Shaping an antibody against a Leptospira glyoxalase-like domain protein

Let's begin with a glutamate. It sits on a helix of our target, a glyoxalase-like domain protein from Leptospira, and both chains of our antibody Fv converge on it. Every structure and outcome here is a computed prediction, and none has been checked by experiment.

Target sequence: MIQFYASNFQSTDCTVSANLYSELFGFKIVVNSGTHSELLCSNKKGILIFSKESKNCPVSPGTLTFRIDKEEWDDFKTILFSRGFIMEVQDSRYVSVLDPWKNRIWFYFS

Starting design: VH: QVQLVQSGAEVKKPGASVKVSCKASGYISKFYLSNWVRQAPGQGLEWMGWIRPSDGFTNYAQKVQGRVTMTADTSTSTAYMDLRSLRSDDTAVYYCARASYSNAELLMHVWGQGTTVTVSS VL: DIVMTQTPLSLSVTPGQPASISCKSSQSVLLPNVPSDLYWYLQKPGQPPQLLIYKGSNRFSGVPDRFSGSGSGTDFTLKISRVEAEDVGIYYCMQYLIQPYTFGQGTKVEIK

The predicted pose of the binder on its target:
Amino acid sequence: MIQFYASNFQSTDCTVSANLYSELFGFKIVVNSGTHSELLCSNKKGILIFSKESKNCPVSPGTLTFRIDKEEWDDFKTILFSRGFIMEVQDSRYVSVLDPWKNRIWFYFS
Amino acid sequence: QVQLVQSGAEVKKPGASVKVSCKASGYISKFYLSNWVRQAPGQGLEWMGWIRPSDGFTNYAQKVQGRVTMTADTSTSTAYMDLRSLRSDDTAVYYCARASYSNAELLMHVWGQGTTVTVSS
Amino acid sequence: DIVMTQTPLSLSVTPGQPASISCKSSQSVLLPNVPSDLYWYLQKPGQPPQLLIYKGSNRFSGVPDRFSGSGSGTDFTLKISRVEAEDVGIYYCMQYLIQPYTFGQGTKVEIK
Repeated sequence: MIQFYASNFQSTDCTVSANLYSELFGFKIVVNSGTHSELLCSNKKGILIFSKESKNCPVSPGTLTFRIDKEEWDDFKTILFSRGFIMEVQDSRYVSVLDPWKNRIWFYFS
Repeated sequence: QVQLVQSGAEVKKPGASVKVSCKASGYISKFYLSNWVRQAPGQGLEWMGWIRPSDGFTNYAQKVQGRVTMTADTSTSTAYMDLRSLRSDDTAVYYCARASYSNAELLMHVWGQGTTVTVSS
Repeated sequence: DIVMTQTPLSLSVTPGQPASISCKSSQSVLLPNVPSDLYWYLQKPGQPPQLLIYKGSNRFSGVPDRFSGSGSGTDFTLKISRVEAEDVGIYYCMQYLIQPYTFGQGTKVEIK
């Protein structure tokens, strides 16, 4: 039986990226090493994996969408940008950012 | 500028618990981590953990895992650290520390004045 | 855990002379294209720590230019070009990239 398990992001040091996402998004680190880490996302229904690219573990930047309350974005974005995230595009419903490893996050304004 | 004001000194017996408060004056983003750091007499600084006030998510240092609870009340801009089952080696000055809104990248540049907790029989 | 090792643990300096404090981390945790999350603090007697240097080499607002930070990877240095009486206290390095966040043991700086 095939089941959805996780989404993958790339990293150059998976302990670093796991700590960063835990601090910013409240994801719980459940596997933690420099080449591989796994986080339980805040709704406890999804896993985010960071993988260090190598010949035996090819990986590229990923794209995910998170939900945020619209009124909280102006406050939250300050810590994102302070931690090396870069804003790309924004409209009334969405904003996209890139993390330090070029993974893309869309925030859906709900 | 933001100031952090902590609750007063405490004297406790082994096995008791202590709850230290840390109130921010001025604007503090609820997405910024509230850190707790302690310093035993004559010793260095030891990070205990943090809480993210926006959702109450916490991360604790292994040495205090299972004995500490950190909470935050965003309506009063106050963070709390509750340490249970106190031992004599928990005697320390306990600090809260965090970033200010204008300097978010400086994760621990605003420090409370410290709260002395003495655990003695 | 990342161990931060400071040397020396104690330093006695003639006023006006330079001082140098080393901080070595047990592993490199710095992002290649992001400034180091290495901090230097000064703790004066009876006071909480105060920030001197952030992200390896940046002076915090109000910190005199006689303080400088350098290094990357695992080896970092805090230098005081001319030590003054108000510089007395205990200096700590701290890494904030991988939890648990860890401090060096501290370097006590005194005027002799």

Numbering runs sequentially along each chain, with no antibody scheme. Our glutamate is target E23. Heavy-chain L33 and W50 lie against it, while heavy-chain R52 hydrogen bonds to its backbone. Elsewhere, CDR-H1 follows the target helix from E72 to I79, CDR-L3 covers target T15, V16 and N19, and light-chain D37 pairs with target R83. Each trial mutates the best design so far, which we call the template, and is judged against it.

Trial 1. The binder with heavy-chain F57->Y is predicted to be a comparable hit to the template. This CDR-H2 ring rests on target G26, F27 and K28. Tyrosine keeps that packing and adds a hydrogen bond to the F27 backbone, which perhaps only repays the cost of taking its hydroxyl out of water. We keep phenylalanine.

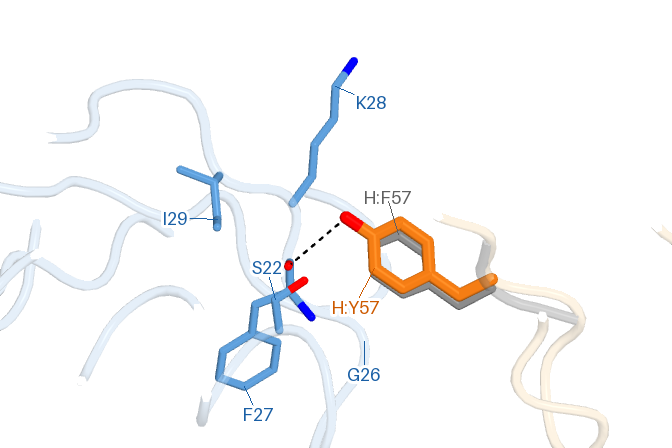
Heavy-chain F57->Y beside target G26, F27 and K28, with the old side chain gray, the new one orange and target residues blue. Dashes in these pictures mark polar contacts in a single prediction; the description keeps to bonds found in a majority of the models.

Trial 2. Heavy-chain Y32->S with light-chain K55->D is likely detrimental to binding, relative to the template. In CDR-H1, the tyrosine hydrogen bonds to target T78 and leans on I79; the short serine does neither. In CDR-L2, aspartate loses the lysine's faint contact with target S82. Heavy-chain F31 picks up I79, while heavy-chain R52 stops packing against target F25. The missing tyrosine is a plausible cause, but we cannot separate the mutations, and neither is kept.

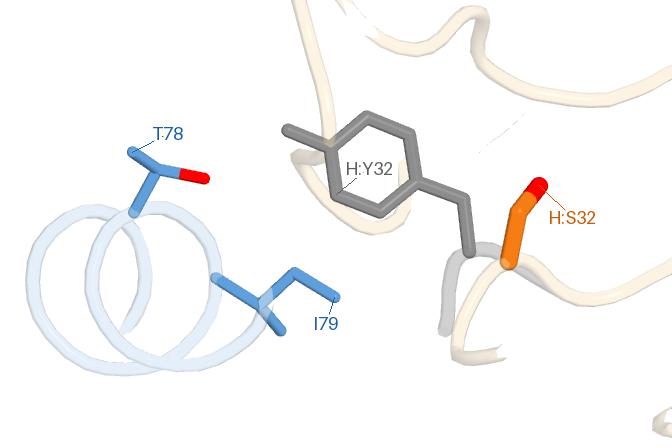
Heavy-chain Y32->S beside target T78 and I79.

Trial 3. In the light-chain L97->N variant, the binder's predicted hold on the target is far weaker. This CDR-L3 leucine meets target V16, one hydrophobic side chain against another. Asparagine is similar in size but polar, so it probably suits that patch poorly. The variant cannot be placed reliably on the target, leaving its contacts unknown. Leucine stays.

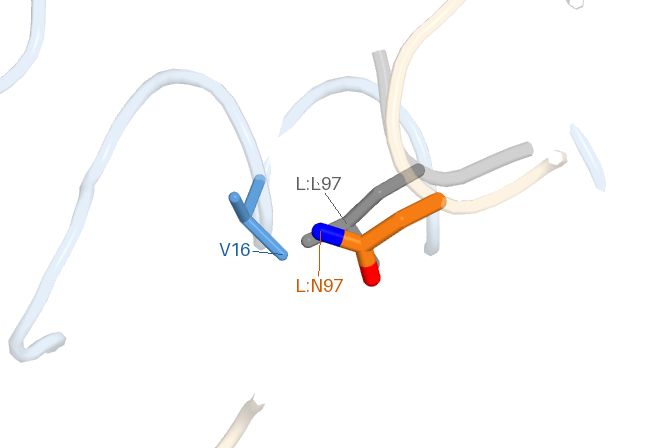
Light-chain L97->N beside target V16.

Trial 4. Bottom line on heavy-chain K30->Y with light-chain L97->N: much poorer predicted binding. Tyrosine removes the CDR-H1 charge that pairs with target E72, and asparagine again replaces the leucine on target V16. There is no trustworthy pose to inspect. Since L97->N is already very damaging alone, we learn only that K30->Y fails to rescue it.

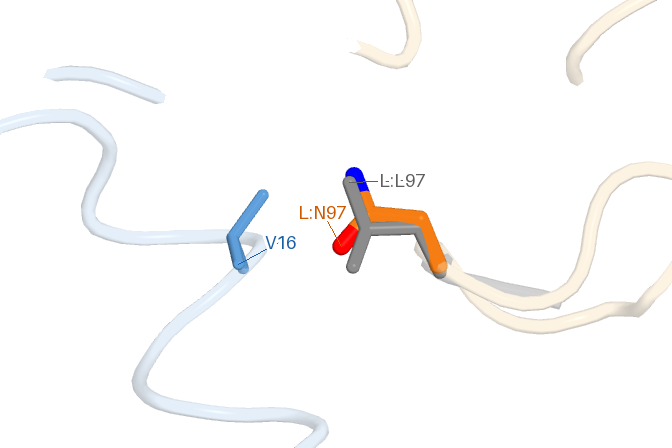
Light-chain L97->N near target V16, with the variant laid onto the earlier design's pose.

Trial 5. From what the model says, heavy-chain R52->F with light-chain Q99->T likely diminishes binding. The CDR-H2 arginine donates hydrogen bonds to the backbone of target E23, L24 and F25. Phenylalanine settles against L24, F25 and G26, but its ring has no donor. In CDR-L3, threonine keeps the hydrogen bonds to target N19, while losing glutamine's packing there and its bond to E23. Either mutation could contribute, and the template stands.

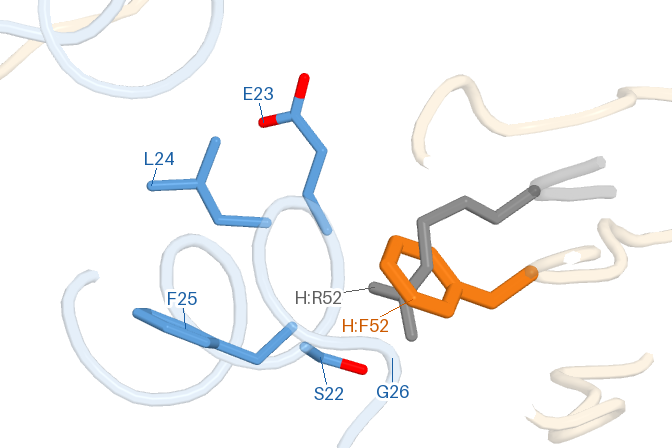
Heavy-chain R52->F along target S22 through G26.

Trial 6. If light-chain S28->E is made, the binder is expected to bind about equally well. Neither side chain at this CDR-L1 position makes lasting contact with the target, so the new charge appears to have no partner. Nearby, light-chain L31 slips off target V16 at no evident cost. We retain serine.

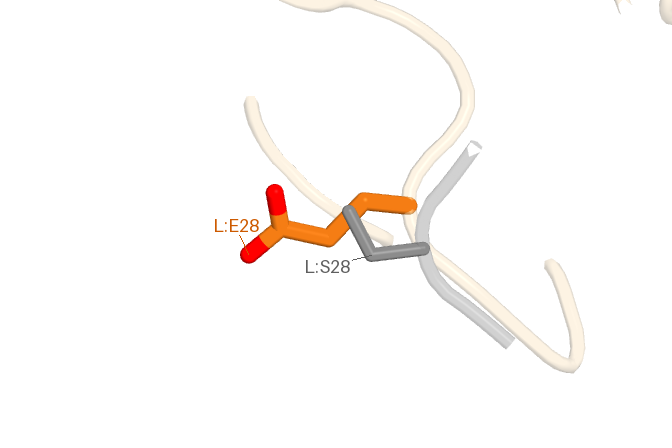
Light-chain S28->E, with no target residue close enough to draw.

Trial 7. The binder with light-chain P32->G and P35->I is predicted to be a stronger hit than the template. Both sit in CDR-L1, and their own contacts are faint: position 32 trades a brush with target T12 for P100 and W101, and position 35 now grazes G84. Around them, light-chain L31 moves from target V16 to P100, and light-chain K55 gains a hydrogen bond to the target S82 backbone. Removing two rigid prolines may let the loop settle differently. The credit belongs to the pair, and both enter the template.

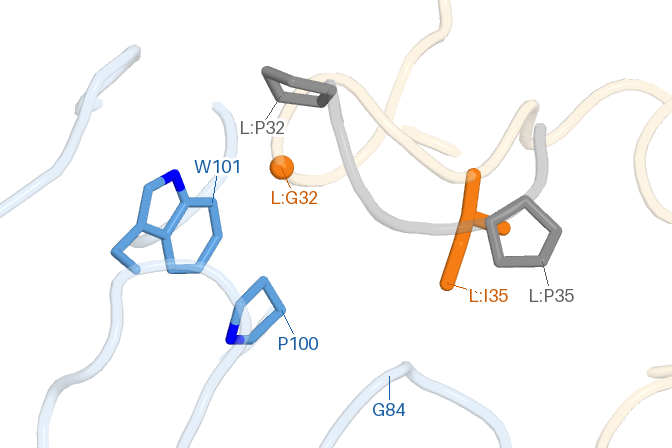
Light-chain P32->G and P35->I near target G84, P100 and W101, with the old binder laid onto the new pose.

Trial 8. Heavy-chain F57->T with heavy-chain E105->D is likely neutral for binding, relative to the new template. Threonine reaches only target G26, giving up F27 and K28, and the shorter aspartate in CDR-H3 scarcely reaches target S82, where glutamate packs. Meanwhile, light-chain Q99 recovers a hydrogen bond to target E23 that this template lacks. The lost packing may be minor, or it may be offset. Neither mutation goes forward.

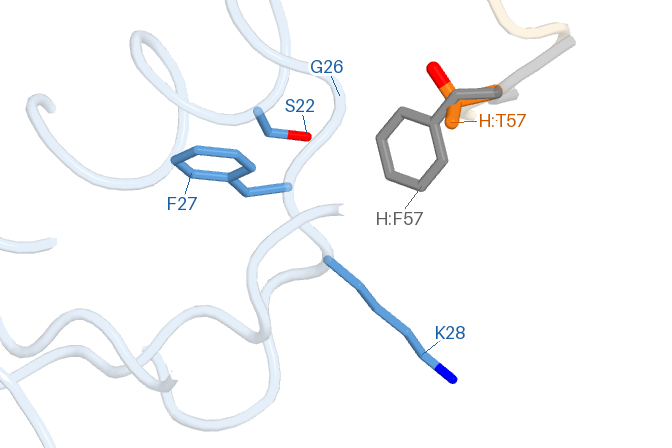
Heavy-chain F57->T beside target S22, G26, F27 and K28.

Trial 9. In the heavy-chain A104->L variant, the modelled hold on the target is much weaker. This CDR-H3 alanine tucks its methyl against target T78. Leucine meets target F81 instead, and light-chain Q99 loses its backbone hydrogen bond to target N19. That change on the other chain suggests that the extra bulk shifts how the whole antibody sits. Alanine stays.

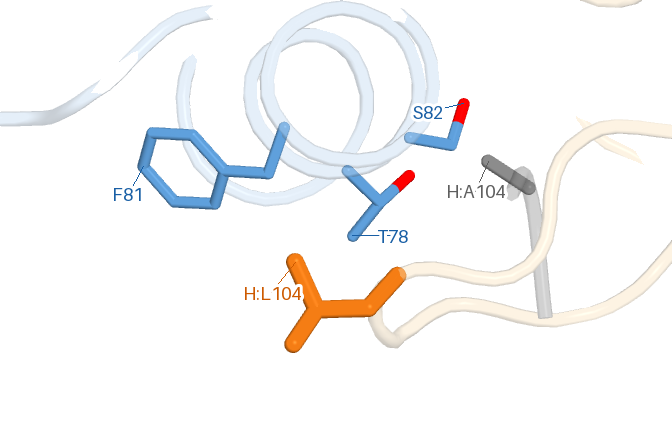
Heavy-chain A104->L near target T78, F81 and S82, with the old binder laid onto the new pose.

Trial 10. Bottom line on heavy-chain R52->Y: far poorer computed binding. Arginine bonds to the backbone of both target E23 and L24; tyrosine keeps only the L24 bond, despite packing more widely across L24, F25 and G26. Light-chain Y101 gains packing on E23, but heavy-chain W50 loses it, and heavy-chain Y32 loses its bond to target T78. These backbone carbonyls seem to prefer arginine's positive charge and multiple donors to a ring, and arginine remains.

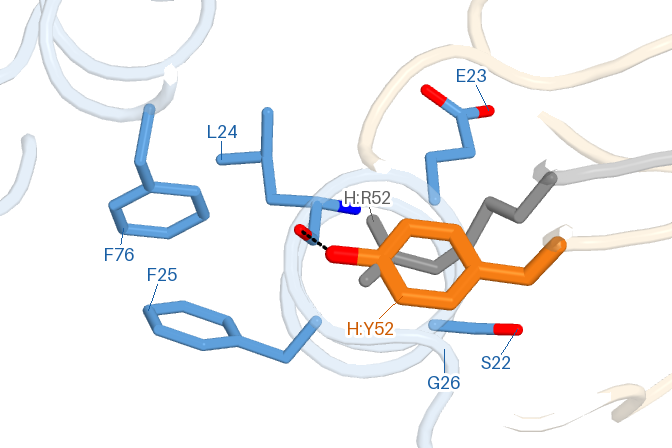
Heavy-chain R52->Y beside target S22 through G26 and F76.

Trial 11. According to the model, heavy-chain F57->W likely diminishes binding. Tryptophan still covers target G26 and K28 and adds a hydrogen bond to the S22 backbone, but it leaves F27, and light-chain Q99 loses its backbone bond to target N19. Since tyrosine is tolerated here, as is threonine in a paired trial, the larger ring may simply be too bulky. The template is unchanged.

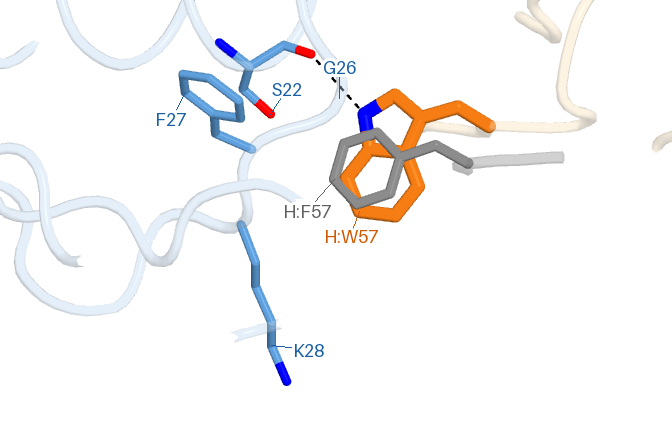
Heavy-chain F57->W beside target S22, G26, F27 and K28.

Trial 12. If heavy-chain K30->H and light-chain N33->S are made, the binder is predicted to bind far worse. Histidine, shorter and mostly uncharged, loses the lysine's salt bridge to target E72, and neighbouring heavy-chain S29 goes from hydrogen bonding with target D75 to simple packing. In CDR-L1, serine gives up only a glancing contact with target T12. The lost charge pair looks the likelier cause, though this trial does not isolate it. Both mutations are dropped.

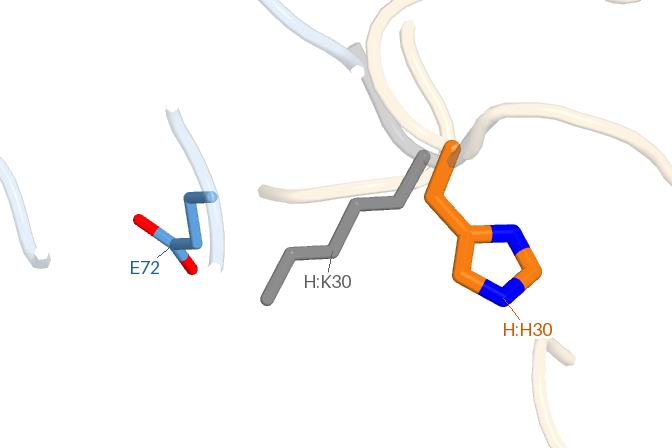
Heavy-chain K30->H beside target E72.

Trial 13. The binder with light-chain Q99->T is a stronger predicted hit than the template. Threonine preserves both the backbone and side-chain hydrogen bonds to target N19. Its neighbours now join in: light-chain L97 adds a backbone bond to N19, and light-chain I98 packs against it. The shorter side chain may let CDR-L3 draw closer to the helix, and it enters the template. This also points to heavy-chain R52->F as the trouble in trial 5, although the template there is different.

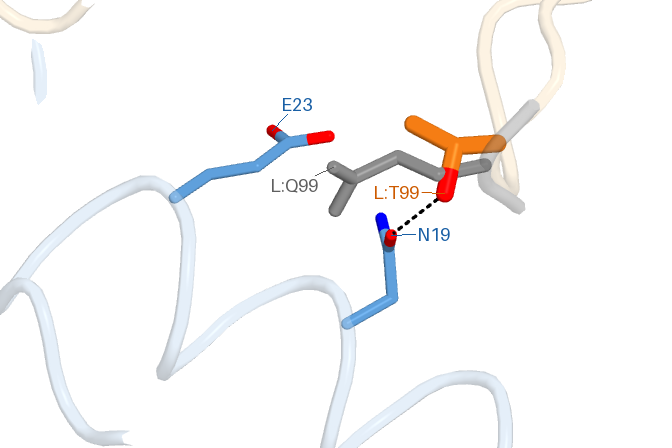
Light-chain Q99->T beside target N19 and E23.

Trial 14. Heavy-chain Y27->N is likely neutral for binding, relative to this template. Asparagine loses the tyrosine's hydrogen bond to target D75, and other CDR-H1 contacts go too: S29 with D75, and K30 and F31 with target E72. In exchange, heavy-chain Y32 bonds to and packs against target E23, and heavy-chain Y101 gains a backbone bond to target T78. Gains and losses apparently balance, and tyrosine stays.

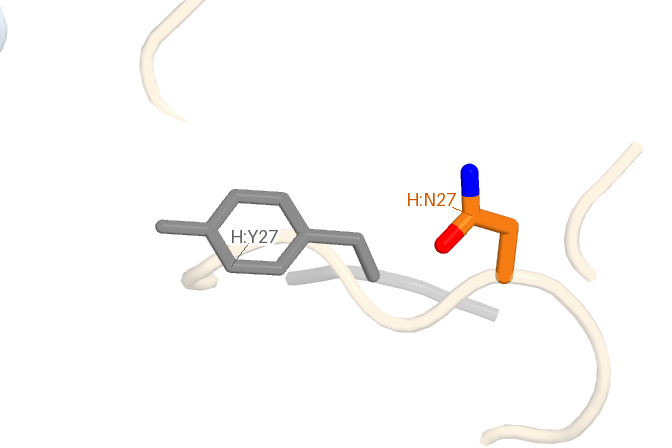
Heavy-chain Y27->N, with the old binder laid onto the new pose and no target residue close enough to draw.

Trial 15. In the variant with heavy-chain R52->Y and A104->L, the predicted hold is far weaker. The template's arginine bonds to the backbone of target E23 and L24, and its alanine fits against target T78. With both replaced, no dependable pose emerges, so new contacts cannot explain the result. Each mutation is very costly alone on the previous template, and combining them repairs nothing.

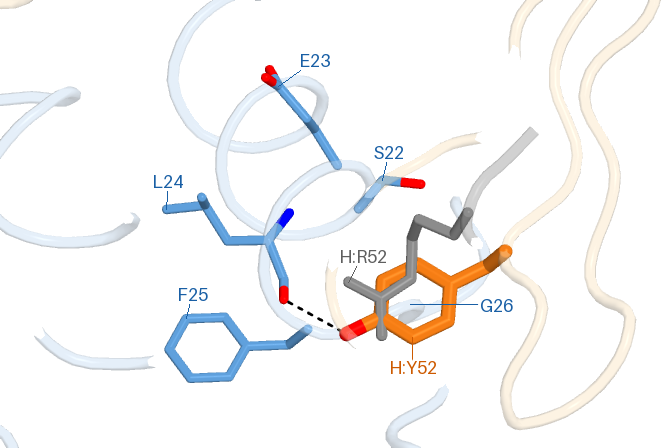
Heavy-chain R52->Y along target S22 through G26.

Trial 16. Bottom line on light-chain D37->S: predicted binding is essentially unaffected. The CDR-L1 aspartate forms a salt bridge with target R83, and serine offers no stable contact in its place. The contacts alone do not explain this tolerance; perhaps the bridge earns little more than it costs to strip water from the charges. We keep the template.

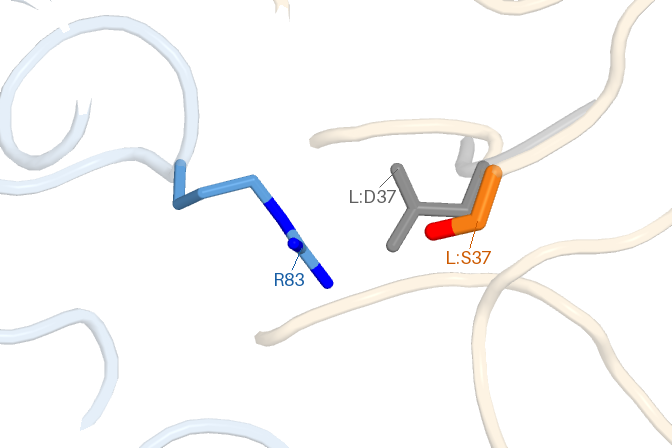
Light-chain D37->S beside target R83.

Our best design, then, carries light-chain P32->G, P35->I and Q99->T, with the heavy chain unchanged. It is predicted to bind far better than the starting design, and confidence in its modelled interface is moderate.

Final design: VH: QVQLVQSGAEVKKPGASVKVSCKASGYISKFYLSNWVRQAPGQGLEWMGWIRPSDGFTNYAQKVQGRVTMTADTSTSTAYMDLRSLRSDDTAVYYCARASYSNAELLMHVWGQGTTVTVSS VL: DIVMTQTPLSLSVTPGQPASISCKSSQSVLLGNVISDLYWYLQKPGQPPQLLIYKGSNRFSGVPDRFSGSGSGTDFTLKISRVEAEDVGIYYCMQYLITPYTFGQGTKVEIK

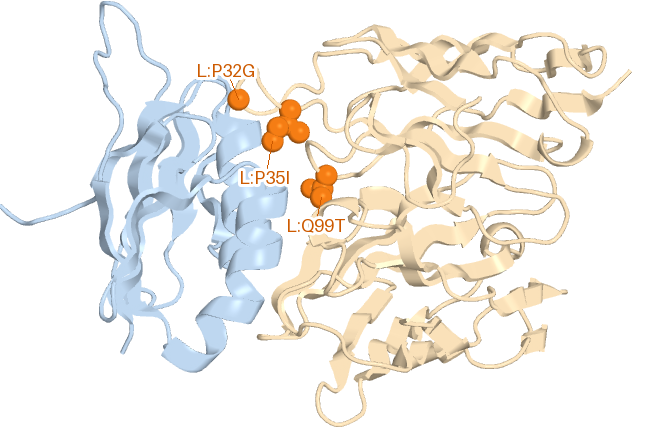
The whole final complex, with the target pale blue, the binder pale orange and the side chains that differ from the start as orange spheres.

So what does this target want? On the heavy chain, the predictions favor arginine at 52, offering hydrogen bonds to the backbone of target E23 and L24, and a small side chain at 104 against target T78. They also lean toward tyrosine at 32 and lysine at 30, although that evidence comes from paired mutations, and the lysine's salt bridge can go when other contacts form. On the light chain, they favor hydrophobic leucine at 97 on target V16, compact, hydrogen-bonding threonine at 99 beside target N19, and glycine at 32 together with isoleucine at 35 in place of the prolines.

There is some latitude at heavy-chain 27, 57 and 105 and at light-chain 28 and 37. The predictions discourage aromatic rings at heavy-chain 52, bulk at heavy-chain 104, tryptophan at heavy-chain 57 and a polar side chain like asparagine at light-chain 97. Overall, they favor preserving the heavy chain's anchors while letting the light-chain loops settle against the target.